Tuning a minibinder against a Bacteroidota peptidase A2 domain

The target, a peptidase A2 domain-containing protein from Bacteroidota: MAKKKVDTVVKLSIENMEKSGHHLFLNLKINGKRCRFLLDTGASKTVIGKEWFEKNIGKEKLKTIKQETSGLHSVVSESYYGKIDLLELGSLQVKKYTSAVVELAHVNGMYSKFKIKKISGILGSDLLLQLNAVIDYKNATLTLS

The starting binder, 79 residues long: QSSPESLKKLLEFLKSFFEKFYKGRFAPGLAKLSEETKKLIEENKEAVNRRFARRSPSVKFFFQQLLDKNGVKFELKFQ

The two are predicted to dock like this:
Amino acid sequence: MAKKKVDTVVKLSIENMEKSGHHLFLNLKINGKRCRFLLDTGASKTVIGKEWFEKNIGKEKLKTIKQETSGLHSVVSESYYGKIDLLELGSLQVKKYTSAVVELAHVNGMYSKFKIKKISGILGSDLLLQLNAVIDYKNATLTLS
Amino acid sequence: QSSPESLKKLLEFLKSFFEKFYKGRFAPGLAKLSEETKKLIEENKEAVNRRFARRSPSVKFFFQQLLDKNGVKFELKFQ
Repeated sequence: MAKKKVDTVVKLSIENMEKSGHHLFLNLKINGKRCRFLLDTGASKTVIGKEWFEKNIGKEKLKTIKQETSGLHSVVSESYYGKIDLLELGSLQVKKYTSAVVELAHVNGMYSKFKIKKISGILGSDLLLQLNAVIDYKNATLTLS
Repeated sequence: QSSPESLKKLLEFLKSFFEKFYKGRFAPGLAKLSEETKKLIEENKEAVNRRFARRSPSVKFFFQQLLDKNGVKFELKFQ
């Protein structure tokens, strides 16, 4: 029996950061836990905050990739990733998802200055494309399928 | 200050940053910038702002984090 595609609609919170423009946020769940995410079409990859990941999933579940680079006065840094069992965006589910994991303390420090609630991750183009996202500013919604 | 050579080096650095960001280095790690790179950024603020003018919040946030962690006294415009 073929399953019919059913769109899900997730509410967006639109926050004005004065001269920084408007930022879009949504709530979603990771392994059943409610999380606040920044919606960013300009981020190539979805990311989960390292502090949140360590607290809620476990530091031992983080994997590290070291990349060496010798150009332009930059020193190689570490990248992290980790697997989650379930990502829920409204009624839509993404199972066994491997996410980048990054420190968000500086981002949340910036948001704190504008009295904007901290985020636990950033929803990026990879999932937005995969989930056929439609961003509706008029109605402040994200439609996924 | 904004010699053609200096600007070229700055643009090469920014290109490297964007490449790492968009290749899924999710944020530039806590890379340590050379003193030359810090000086290039501080001496070419207008050029840096132009390169970030049309970039998303995430790219700007992570670049600003890189600057702050390296003691670069420069704040990106988010307009």

The site on the target includes loops around Asp40 and from Gln67 to Ser77, strand residues such as His23, Val47 and Ile122, and a helical patch from His106 to Tyr111. All structures here are modelled, so read every effect on binding as a prediction, not a measurement. Replacements are always in the binder, and each variant is built on and compared with the working design, the best so far.

Problem: Leu30 grazes target Ser77, and Thr37 grazes target Leu72 and His73. Assume L30N+T37E is introduced. Is binding predicted to drop?

Solution: No, it is predicted to rise, and both replacements are kept. Asn30 and Glu37 settle against those same residues, and binder Phe13 reaches target Leu72. A closer fit along this loop may explain the gain.

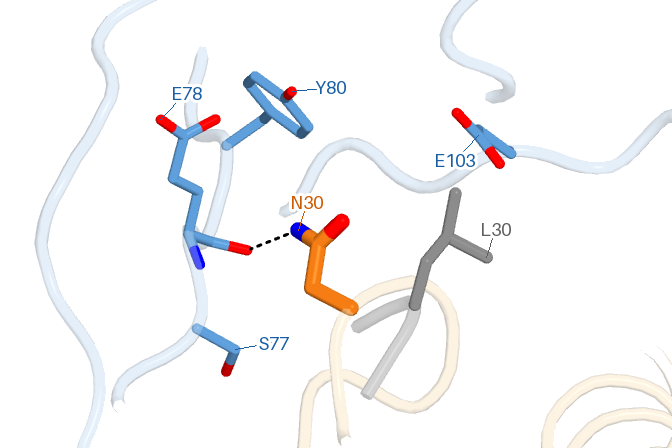
L30N near target Ser77 and Glu78, with the old side chain gray, the new one orange and target residues blue. Throughout, dashed lines are the polar contacts of just the one model drawn; only those that persist from model to model count as bonds in the text.

Problem: Phe26 brushes target Gln67, while Gln79 rests on target Lys19 and shares a backbone hydrogen bond with it. How does F26S+Q79E compare with the working design in predicted affinity?

Solution: It falls short. Ser26 only skims target Ser79, Glu79 loses the hydrogen bond, and binder Phe13 leaves target Leu72. Any of these could contribute.

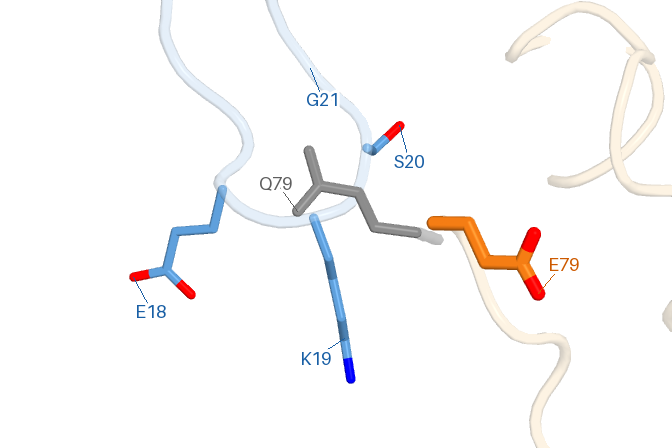
Q79E beside target Lys19 and Ser20.

Problem: Phe13 lies against target Leu72, and Gln79 holds target Lys19. How does F13Y+Q79D affect modelled binding?

Solution: It probably underperforms. Asp79 preserves the hold, but Tyr13 finds no steady partner. Its added hydroxyl may suit the leucine poorly, although an acid at position 79 also features in the previous setback.

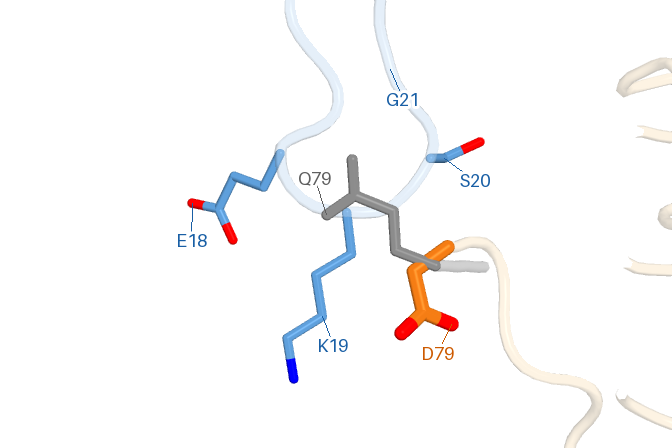
Q79D beside target Lys19 and Ser20.

Problem: Asn30 sits against target Ser77, and Phe78 against target Ser20 and Met110. Does N30M+F78A weaken or strengthen the predicted association?

Solution: It weakens it. Met30 hardly reaches target Val76, Ala78 meets target Lys19 and Ser20 but misses Met110, and binder Glu37 leaves target Leu72. Losing the ring's nonpolar surface is one plausible cost.

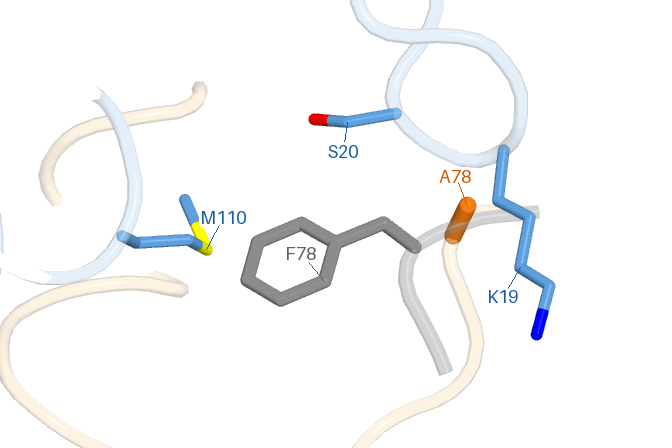
F78A with target Lys19, Ser20 and Met110.

Problem: Lys20 has no steady partner, Ala27 skims target Ser77 to Ser79, and Phe61 lies against target His23, Val107, Met110 and Tyr111. Is K20L+A27G+F61L predicted to hurt the interaction?

Solution: No, it should help, and all three are kept. Leu20 reaches target Thr69, Gly27 stays near target Ser77, and Leu61 retains all but His23. Binder Phe26 now meets target Val47 and Val102. Better nonpolar packing may outweigh contacts lost elsewhere, but no single replacement can be credited.

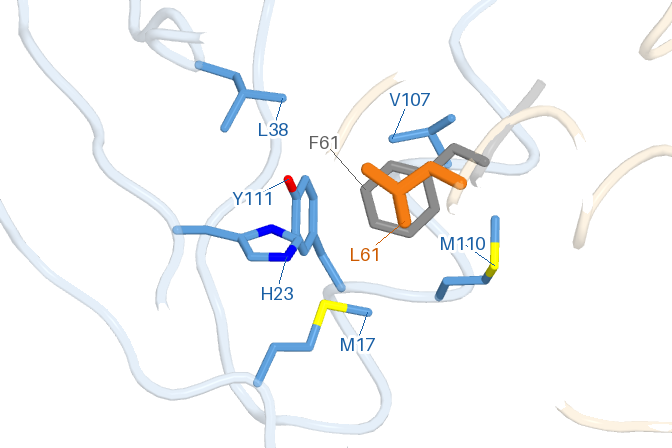
F61L among target His23, Val107, Met110 and Tyr111.

Problem: Pro57 nestles against target His23 and Asp40, and Lys69 just reaches target Glu103. With P57R+K69H, is binding predicted to drop?

Solution: Yes, sharply, and the model cannot place the binder reliably. A long arginine may not fit where compact proline starts the binder's fifth helix, though His69 could share the blame.

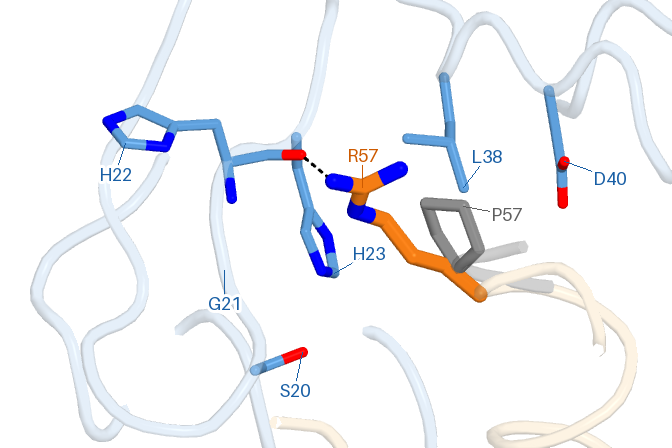
P57R near target His23 and Asp40.

Problem: Neither Phe17 nor Lys60 touches the target steadily. How does F17I+K60E compare in predicted affinity?

Solution: It falls far short. Glu60 hydrogen-bonds to target Ser20 and Ile17 brushes target Thr69, but the binder shifts, breaking contacts with target Leu72, Gln67 and Val47. Residues outside the interface may help hold it in position.

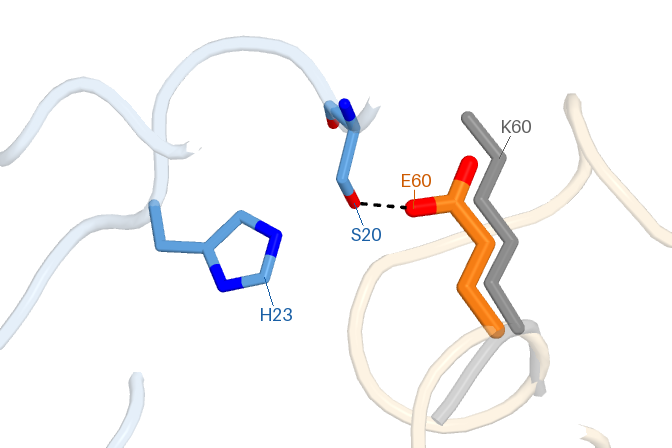
K60E near target Ser20 and His23.

Problem: Arg25 hydrogen-bonds to target Gln67, Ala31 grazes target Val75, and Asp68 hydrogen-bonds to target His106. How does R25G+A31R+D68E affect modelled binding?

Solution: It probably underperforms by a wide margin. Arg31 lies against Val75, but Gly25 and Glu68 lose their hydrogen bonds, and contacts with target Leu72 and His73 disappear. Glutamate keeps the charge but may be too long for His106.

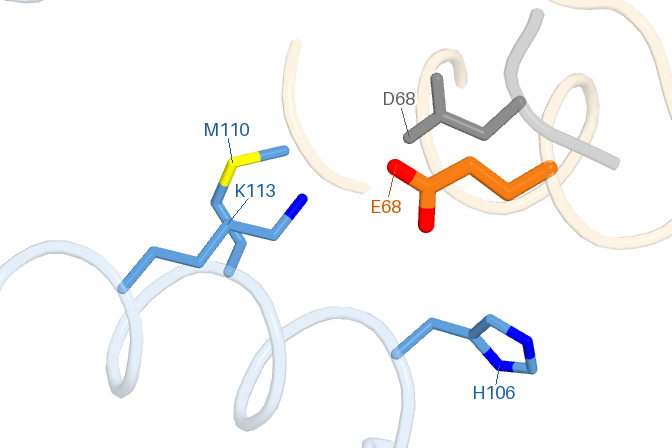
D68E with target His106, Met110 and Lys113.

Problem: Phe62 presses against target Val107 and Ile122, while Leu76 has no steady partner. Does F62L+L76V weaken or strengthen the predicted association?

Solution: It weakens it greatly. Leu62 only skims target Glu103, Leu104 and Val107, and Val76 still has no partner. Leucine is probably too small for this hydrophobic spot, though it is not tested alone.

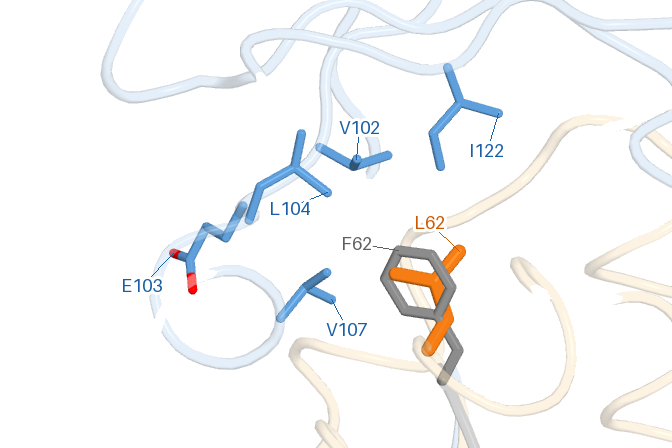
F62L among target Leu104, Val107 and Ile122.

Problem: Lys9 brushes target Leu72, Leu20 rests on target Thr69, and Asp68 bonds to target His106. Is K9R+L20M+D68Y predicted to hurt the interaction?

Solution: Yes, considerably. Arg9 loses touch, Met20 keeps Thr69, and Tyr68 meets His106 without a hydrogen bond. Binder Phe62 also leaves target Val107. Both replacements of Asp68 lose its bond, suggesting that the short acid matters.

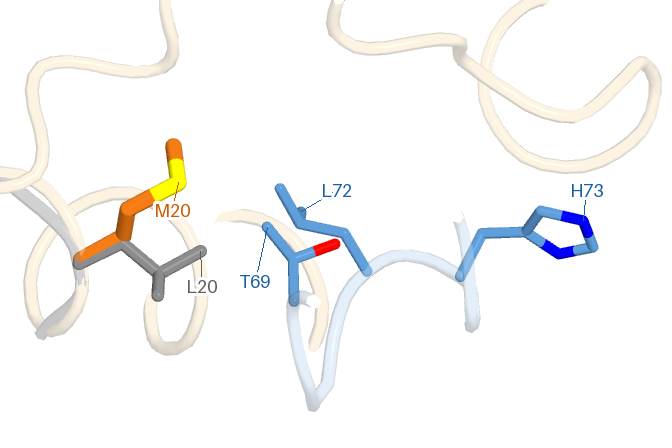
L20M near target Thr69, Leu72 and His73.

Problem: Tyr22 hydrogen-bonds through its backbone to target Ser44, and Glu75 has no steady partner. Assume Y22G+E75K is introduced. Is binding predicted to drop?

Solution: No, it is predicted to rise, and both are kept. Gly22 preserves the bond, which needs no side chain. Lys75 finds no partner, and packing with target Thr69 and His73 is lost, so the contacts do not explain the gain.

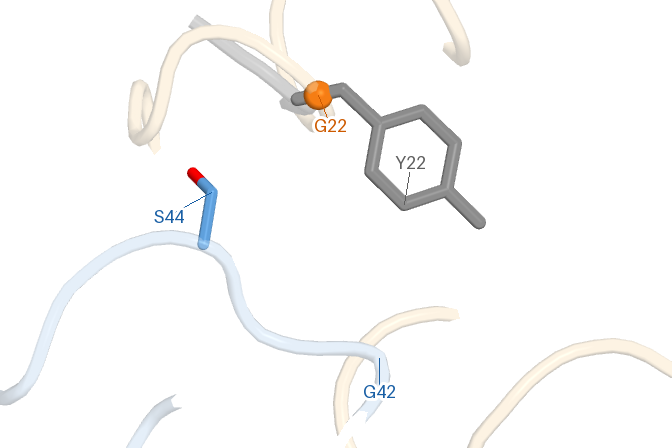
Y22G beside target Gly42 and Ser44.

Problem: Leu10 has no steady partner, and Arg25 bonds to target Gln67. How does L10A+R25E compare in predicted affinity?

Solution: It closely matches the working design and is not adopted. Ala10 stays out of contact, Glu25 merely brushes Gln67, and binder Pro57 gains target Leu38. The arginine's hydrogen bond appears dispensable.

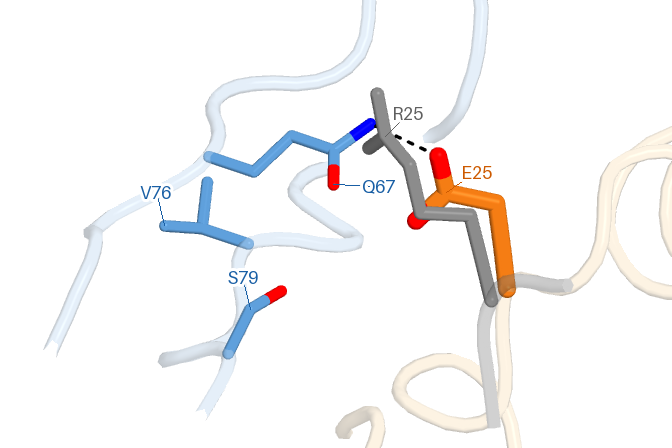
R25E near target Gln67, Val76 and Ser79.

Problem: Phe26 lies against target Val47 and Val102, while binder Lys45 has no steady partner. How does F26Y+K45E affect modelled binding?

Solution: It probably matches the working design, which stays unchanged. Tyr26 keeps both valines and hydrogen-bonds to the backbone of target Lys45, while Glu45 stays out of contact. The new bond may only repay the cost of taking a hydroxyl out of water.

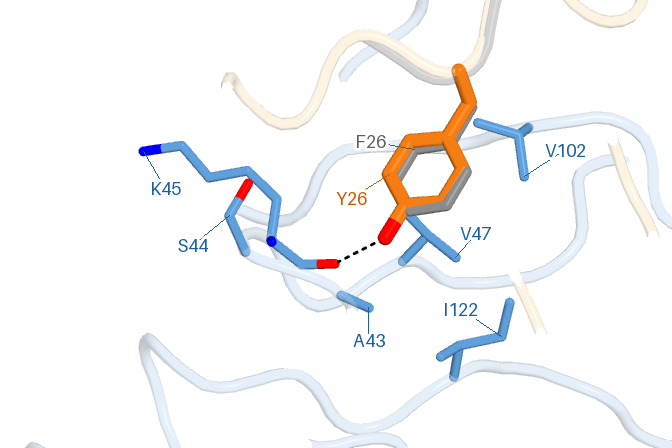
F26Y with target Lys45, Val47 and Val102.

Problem: Gly27 hydrogen-bonds through its backbone to target Ser77, and Ser58 bonds to target Asp40 through both backbone and side chain. Does G27S+S58H weaken or strengthen the predicted association?

Solution: It weakens it severely, leaving no trustworthy placement. Histidine is probably too bulky to copy serine's grip on Asp40, though Ser27 may interfere too.

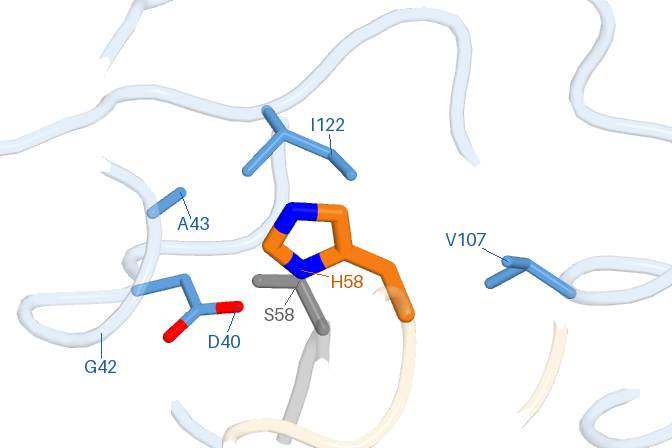
S58H near target Asp40, Gly42 and Ile122.

Problem: Arg25 still bonds to target Gln67, and Ala47 has no steady partner. Is R25E+A47E predicted to hurt the interaction?

Solution: No, it should help, and both are kept. Glu25 again brushes Gln67, binder Pro57 gains target Leu38, and Glu47 finds no partner. Since R25E was level alongside L10A, the accompanying replacement seems to matter, for reasons the contacts do not reveal.

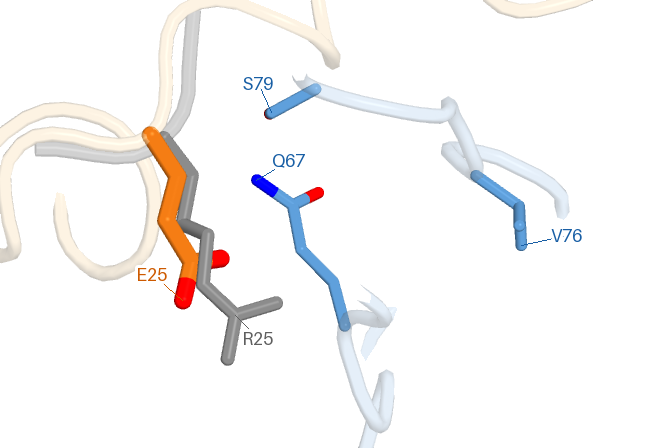
R25E with target Gln67, Val76 and Ser79.

Problem: Phe17 grazes target Leu72, and Ser58 grips target Asp40. With F17M+S58D, is binding predicted to drop?

Solution: Yes, steeply, and the binder's position becomes uncertain. Asp58 would face a like charge and, as with histidine, give up serine's small hydroxyl. Met17 may contribute, since the other variant replacing Phe17 also fares badly.

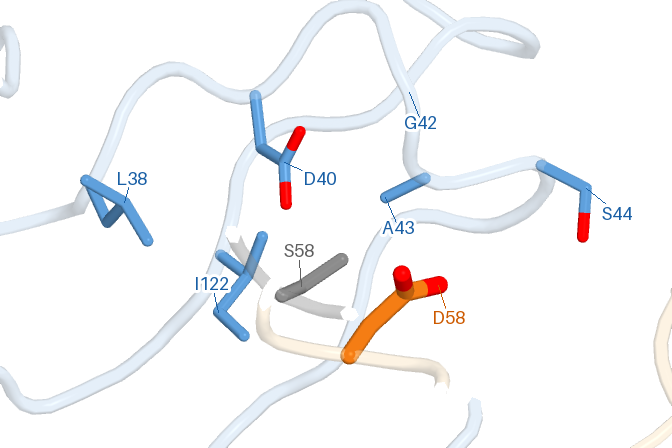
S58D near target Asp40, Gly42 and Ser44.

Problem: Val59 skims target Asp40 and Gly42, while Phe78 lies against target Met17 and Glu18 and makes backbone hydrogen bonds to Glu18 and Gly21. How does V59T+F78T compare in predicted affinity?

Solution: It falls short. Thr59 only brushes Asp40, Thr78 trades its predecessor's contacts for target Ser20, and binder Pro57 leaves target Leu38. As with alanine, a small side chain at 78 seems a poor substitute for the ring.

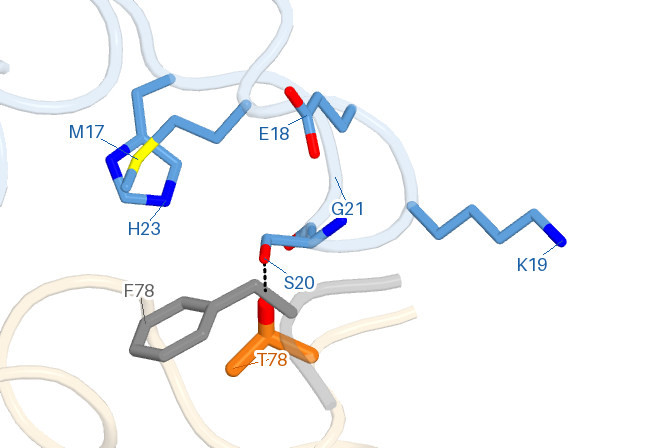
F78T with target Met17, Glu18, Ser20 and Gly21.

The best design carries K20L+Y22G+R25E+A27G+L30N+T37E+A47E+F61L+E75K. It is predicted to bind far better than the start, with a confidently modelled interface.

Its sequence: QSSPESLKKLLEFLKSFFELFGKGEFGPGNAKLSEEEKKLIEENKEEVNRRFARRSPSVKLFFQQLLDKNGVKFKLKFQ

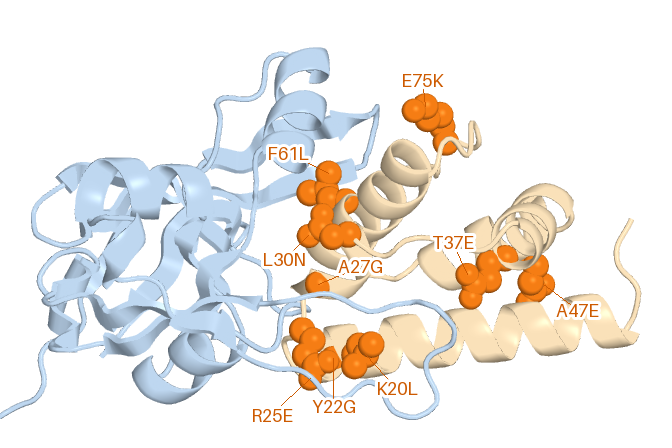
The final complex, with the target pale blue, the binder pale orange and side chains that differ from the start as orange spheres.

The predictions favor a binder anchored by its fifth helix and the residue just before it. Small hydroxyl side chains at Ser56 and Ser58 bond to target Asp40, with compact Pro57 against target His23 and Leu38. Leucine suffices at binder position 61 against target Val107, Met110 and Tyr111, while position 62 seems to need a ring to reach target Ile122. Short, acidic Asp68 suits target His106, and Lys69 pairs with target Glu103.

Around this core, the models favor an aromatic residue at 26 for target Val47 and Val102, a nonpolar one at 20 for target Thr69 and Leu72, and phenylalanine at 78 for target Met17. Position 22 needs only its backbone to hold target Ser44. They argue against bulk or charge at 57 and 58, smaller residues at 62 and 78, longer ones at 68, and replacing Phe17. Because every variant combines replacements, each preference remains an inference.